The target was Sjogrens syndrome scleroderma autoantigen 1 from Thermoprotei.

Target sequence: MEAEVDPVKKMAELIKAGAVMLAETCPYPGCGLPLFRLKTGEVVCPVHGRVYLVKTEEEARAVKTSVSLAMTLDRIEERALMEMNAMLSERGEIDPTELIRWLEVVERVRRIKSVIASRPSSTK

Starting nanobody, numbered sequentially: QLQLVESGGGLVQAGGSMRLSCAASGSIINDAMGWHRQAPGKQRELVAVIYNGRTYYDDSVKGRFTISRDNTKNTVYLQMNSLKVEDTAVYYCMRAMVDGAIIQYWGQGTQVTVSS

Predicted starting complex, target first:
Amino acid sequence: MEAEVDPVKKMAELIKAGAVMLAETCPYPGCGLPLFRLKTGEVVCPVHGRVYLVKTEEEARAVKTSVSLAMTLDRIEERALMEMNAMLSERGEIDPTELIRWLEVVERVRRIKSVIASRPSSTK
Amino acid sequence: QLQLVESGGGLVQAGGSMRLSCAASGSIINDAMGWHRQAPGKQRELVAVIYNGRTYYDDSVKGRFTISRDNTKNTVYLQMNSLKVEDTAVYYCMRAMVDGAIIQYWGQGTQVTVSS
């Protein structure tokens, strides 16, 4: 259910937070609300959340892939933390080698997330 | 490199009909597909959207335009009837991927010119 009564409230909250209203509107059928650019540079619909405005299908696929990868990485990190917590909950039986392997997983996941977050920002 | 490809535009007399087509690469079955238009000196405006069996039309085209899709050909159509001079614009096919975050992009456009 869309929060019909709340769109004005949502827009006011965005403006109060310093978001800038854009000329573009939300493409979700029946919505048509103006999009907002947050101070972070992200574009959102007040009701439907994050919107990515791209120019080509290649960019669209790249964004879709990155979002899917980020979700998978979050799941991997969550699983690694669960496994390490399980090891810590057992009395007197910690395998340091297995713990180090899980820590390496977490380190690698966070490194990849950092690379993903910086790639859309061309430095040249 | 892969883009939405619009076709079917051109010159038509007022009162006439025209059908626009838009081919996408890859499956469009889970996407919102639609058409925007931009007349000279005006902002791009939404014309029609089709998503999950539902359609939405701008009030200015209701009853005259029909959006449809063929998921097996990954193609969306805009049938435009009873065309008016004010329908003159560049028409852009739009695709929005709505599985998770909304990712929106447009094709390069096709010119529709309605002469009196």

All structures and binding outcomes described here were computed rather than measured.

## Candidate 1: I103W

Binder I103, in CDR3, lay against target Y52 and the helical residues A60, V63 and K64. Modelled with the target, the I103W variant appeared to bind more weakly than the starting design, which remained the baseline. No reliable pose emerged; the indole may have been too large for this site.

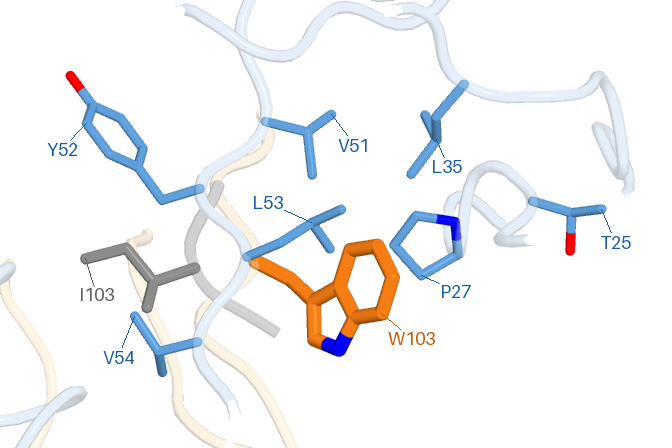
I103W near target Y52, L53 and V54, with the old side chain in gray, the new in orange and target residues in blue. Only one of the repeated predictions is pictured each time, with dashes for its possible hydrogen bonds; only those that persist from model to model count as bonds in the text.

## Candidate 2: I103P

Proline replaced the same isoleucine between target Y52 and the helix. Predicted binding was about as strong as in the baseline, which was retained. The nanobody docked differently, with P103 against target G18 and V20, so the result did not show that proline suited the original site.

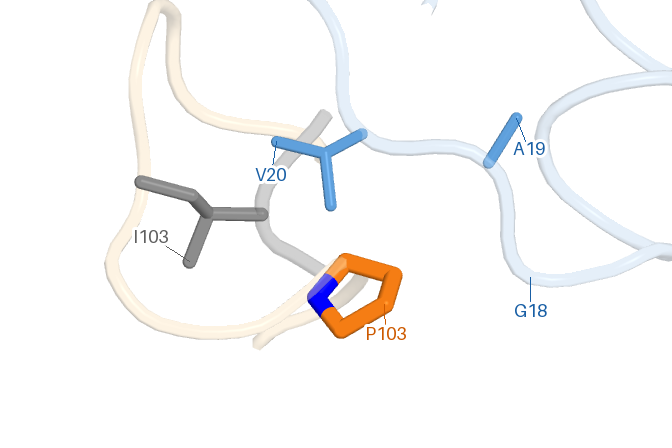
I103P near target G18, A19 and V20, with the old binder superposed on the new pose.

## Candidate 3: M97P

Binder M97, in CDR3, touched target A60 and K64. Introducing M97P was predicted to impair binding. The complex could not be modelled confidently; proline may have sacrificed the helix contacts or distorted the loop.

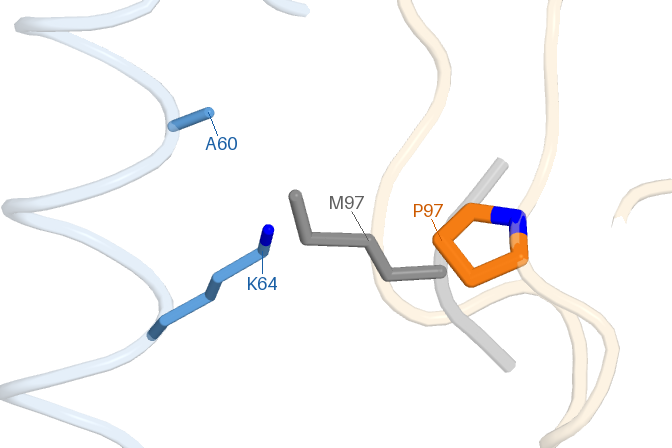
M97P beside target A60 and K64.

## Candidate 4: I102V

Binder I102 contacted target P27, H48 and V51, and formed backbone hydrogen bonds with R50 and Y52. I102V weakened computed binding and left the pose uncertain. Valine, one carbon smaller, may have filled the site less completely.

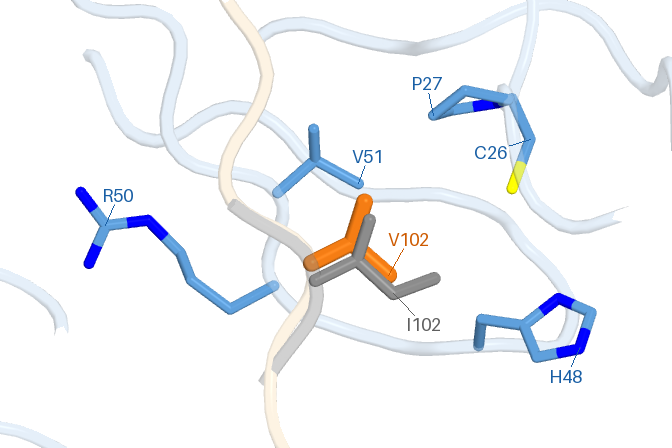
I102V near target P27, H48 and V51.

## Candidate 5: I102F

Phenylalanine replaced the same isoleucine against target P27, H48 and V51. The predicted interaction was undermined, and again no dependable pose resulted. That both a smaller and a larger hydrophobic residue fared worse suggested a need for isoleucine's particular shape.

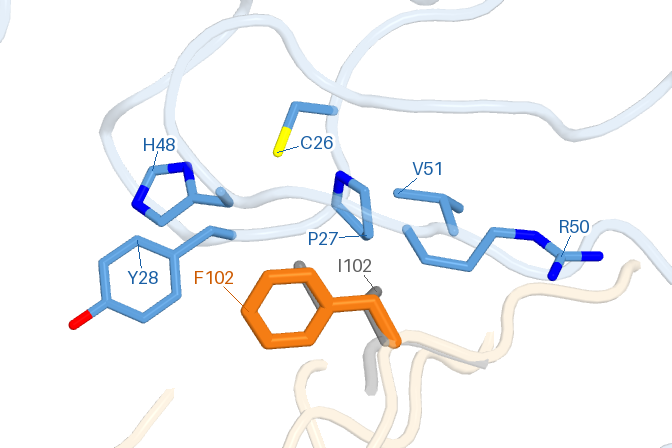
I102F near target P27, Y28, H48 and V51.

## Candidate 6: Y56N

Binder Y56, in CDR2, rested on target G30. The Y56N variant's predicted affinity increased, and it became the baseline. N56 made no persistent contact, but binder I103 gained target V54 and binder W106 gained target E24, while binder V49 left target P29. Removing the ring may have let the nanobody settle more favorably elsewhere.

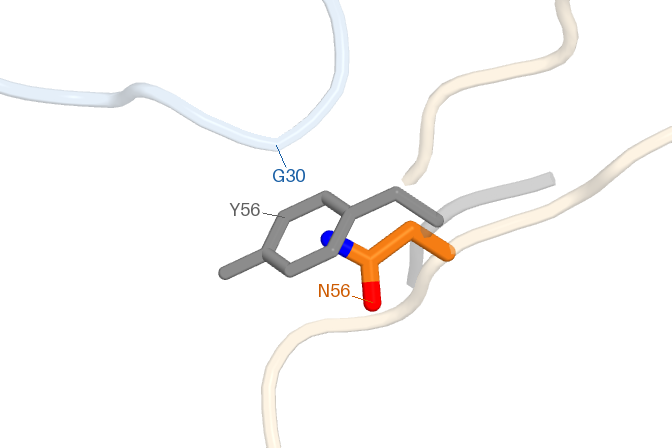
Y56N beside target G30.

## Candidate 7: A101P

Binder A101, in CDR3, touched target Y52 and V67. In the modelled complex, A101P appeared to bind more strongly, and it was carried forward. Proline kept both contacts and also reached target M71. Its ring probably covered more of this hydrophobic patch and may have stiffened the loop.

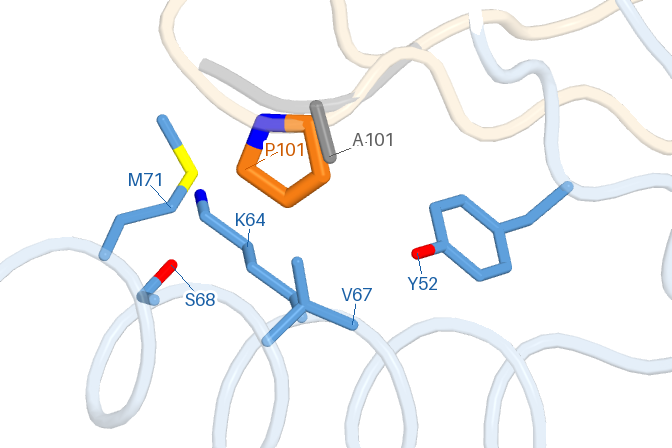
A101P near target Y52, V67 and M71.

## Candidate 8: A96W

Binder A96, in CDR3, sat against target P27. In the A96W variant, predicted binding was far weaker than in the baseline. Tryptophan still touched P27, but binder L2, M97 and V98 lost their packing against target E57, A60 and Y28, respectively. Its bulk probably wedged the surfaces apart.

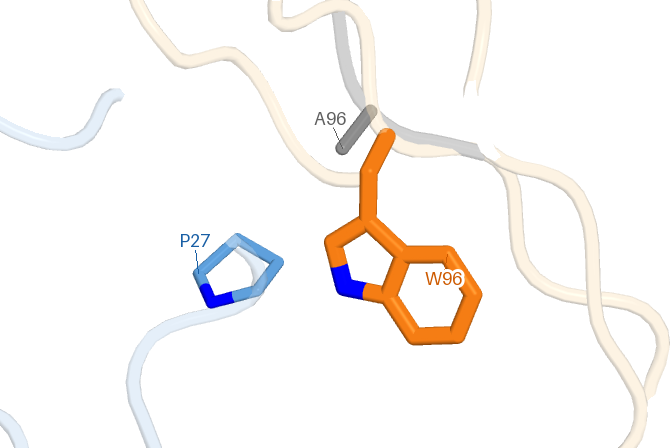
A96W beside target P27.

## Candidate 9: A32N

Binder A32, in CDR1, only grazed target P27. When introduced, A32N improved predicted binding and joined the baseline. Asparagine hydrogen-bonded to the P27 backbone, and binder Q104 gained a hydrogen bond to the target T25 backbone. Binder Q3 and V98 also gained contacts, while binder L2 and S25 released target E57. The amide probably helped by engaging a backbone group that a methyl could not.

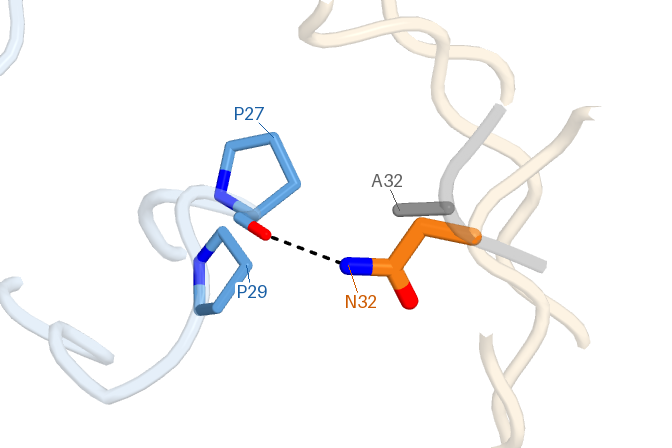
A32N near target P27 and P29.

## Candidate 10: Q104A

Besides bonding to target T25, binder Q104 lay against P27 and L53 and paired its backbone with Y52 and V54. Q104A weakened modelled binding. The backbone pairing and P27 contact survived, but the T25 bond and L53 contact disappeared, as did the bond from binder N32 to target P27. Glutamine thus seemed to support a local network.

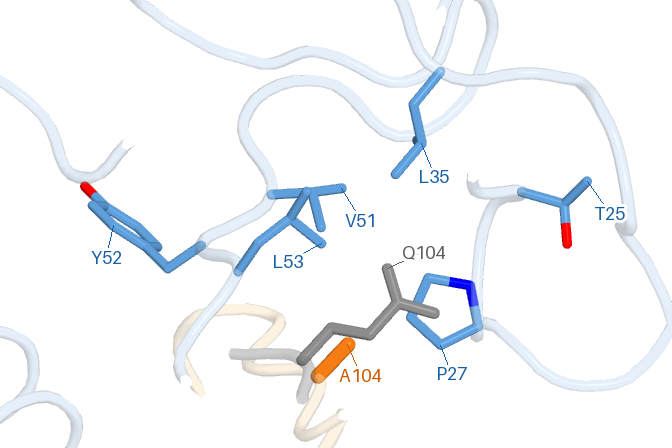
Q104A near target T25, P27 and L53.

## Candidate 11: R95N/Y105R

In CDR3, binder R95 formed a salt bridge with target E57, while binder Y105 hydrogen-bonded to E57 and touched target V54, T56 and A60. With R95N/Y105R, the predicted interaction was reinforced, and both mutations were kept.

N95 had no lasting contact, and R105 took over the salt bridge while lying along target V54, K55 and T56. Binder I28 gained target E57 and R61, and binder I29 gained target A60. Relocating the positive charge may have let CDR1 approach the helix, although neither mutation was tested alone.

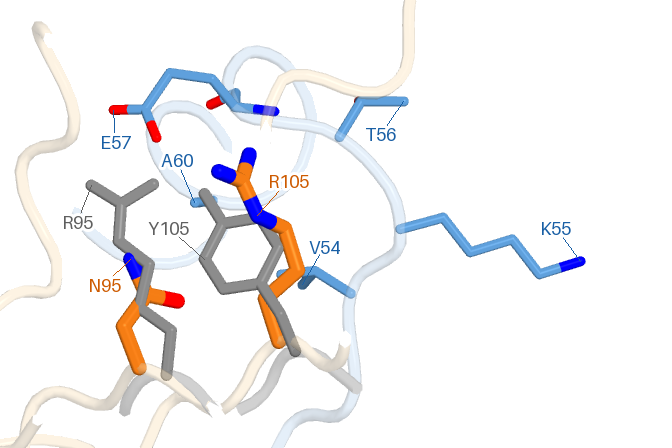
R95N/Y105R near target V54, K55, T56 and E57.

## Candidate 12: Q104F/R105H

Binder Q104 engaged target T25, P27 and L53, and binder R105 paired with target E57. The Q104F/R105H variant's predicted affinity decreased sharply, and no credible pose was obtained. Losing the amide, adding bulk or weakening the charge pair could each have contributed.

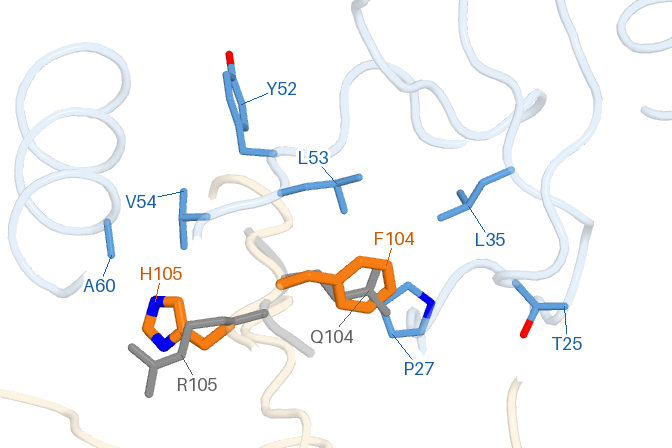
Q104F/R105H near target T25, P27, L53 and V54.

## Candidate 13: V98L/R105Y

Binder V98 covered target P27, Y28 and P29, while binder R105 ran along target V54 to T56 and bridged to E57. Modelled in complex, V98L/R105Y appeared to be a weaker binder. L98 lost P27; Y105 touched E57 and A60 but lacked the salt bridge and K55 contact. Binder I28 and I29 also lost helix contacts. This was consistent with a preference for arginine at 105, though V98L may have shared responsibility.

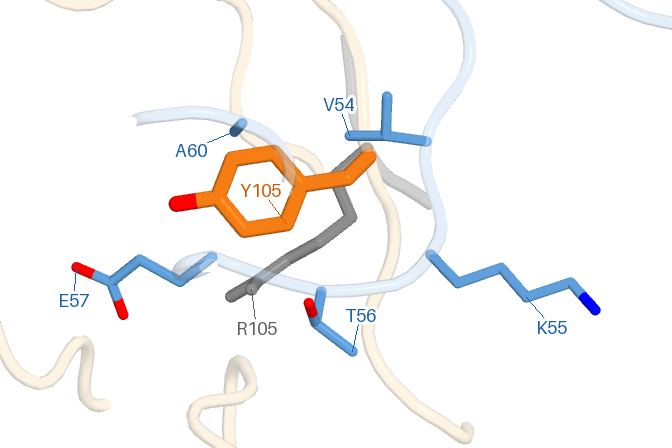
R105Y near target V54, T56, E57 and A60.

## Candidate 14: S27Y

Binder S27, in CDR1, hydrogen-bonded to target E57. In the S27Y variant, computed binding was weaker than in the baseline. Tyrosine bonded to E57 through its backbone and lay against E57 and A60, but binder I28, I29 and R105 each lost an interaction. The ring may have displaced its neighbors.

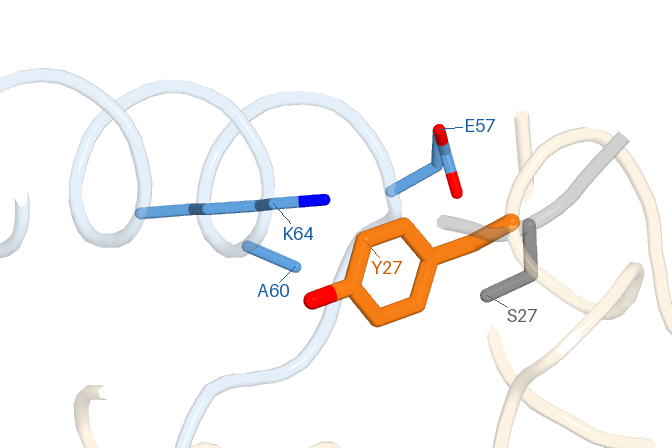
S27Y near target E57, A60 and K64.

## Candidate 15: Q104Y

Binder Q104 reached the target T25 backbone while touching P27 and L53. Introducing Q104Y greatly impaired predicted binding, leaving no trustworthy pose. Together with Q104A, this suggested that the site favored a slender polar side chain, with alanine too short and an aromatic ring too bulky.

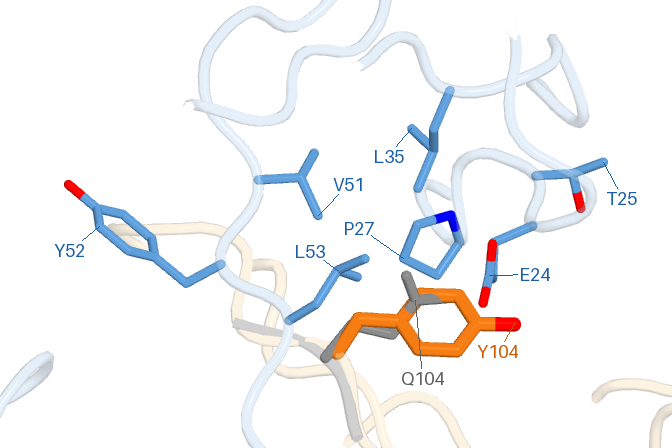
Q104Y near target T25, P27, L35 and L53.

## Candidate 16: I103Y

Binder I103 nestled among target Y52, V54, A60, V63 and K64. I103Y markedly weakened predicted binding, and the nanobody could not be placed with confidence. Like tryptophan, tyrosine probably exceeded the space available in this binding mode.

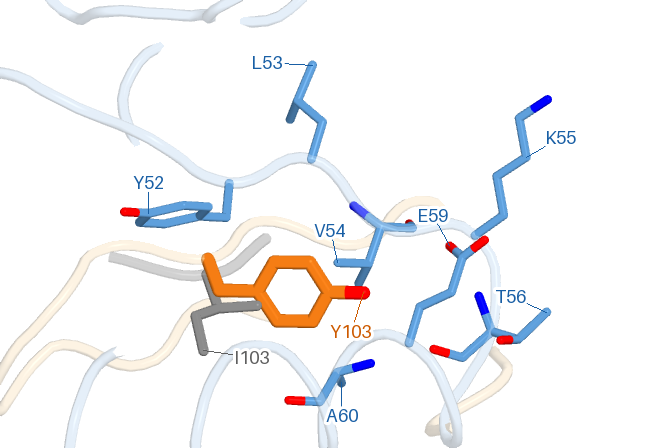
I103Y near target Y52, V54 and A60, with the variant superposed on the earlier design's pose.

## Final design and interface preferences

The best design was candidate 11, carrying A32N/Y56N/R95N/A101P/Y105R. It was predicted to bind far better than the starting nanobody, with moderate confidence in the modelled interface.

Final sequence: QLQLVESGGGLVQAGGSMRLSCAASGSIINDNMGWHRQAPGKQRELVAVIYNGRTNYDDSVKGRFTISRDNTKNTVYLQMNSLKVEDTAVYYCMNAMVDGPIIQRWGQGTQVTVSS

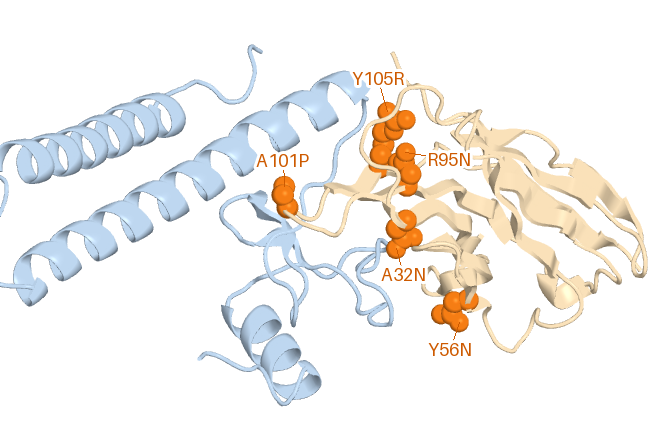
The final complex, with the target in pale blue, the binder in pale orange and side chains differing from the start as orange spheres.

The predictions favored an interface carried by CDR3 positions 101 to 105, with backbone pairing to target Y52 and V54. Preferred side chains were proline at 101 against target Y52, V67 and M71, isoleucines at 102 and 103 for close hydrophobic packing, and glutamine at 104 to reach the target T25 backbone. Arginine at 105, combined with asparagine at 95, complemented target E57.

Around this core, the models favored asparagine at binder positions 32 and 56, small residues at 27 and 96, and methionine over proline at 97. They disfavored shortening I102 or Q104 and, most consistently, placing large aromatic residues at binder positions 27, 96 and 102 to 104.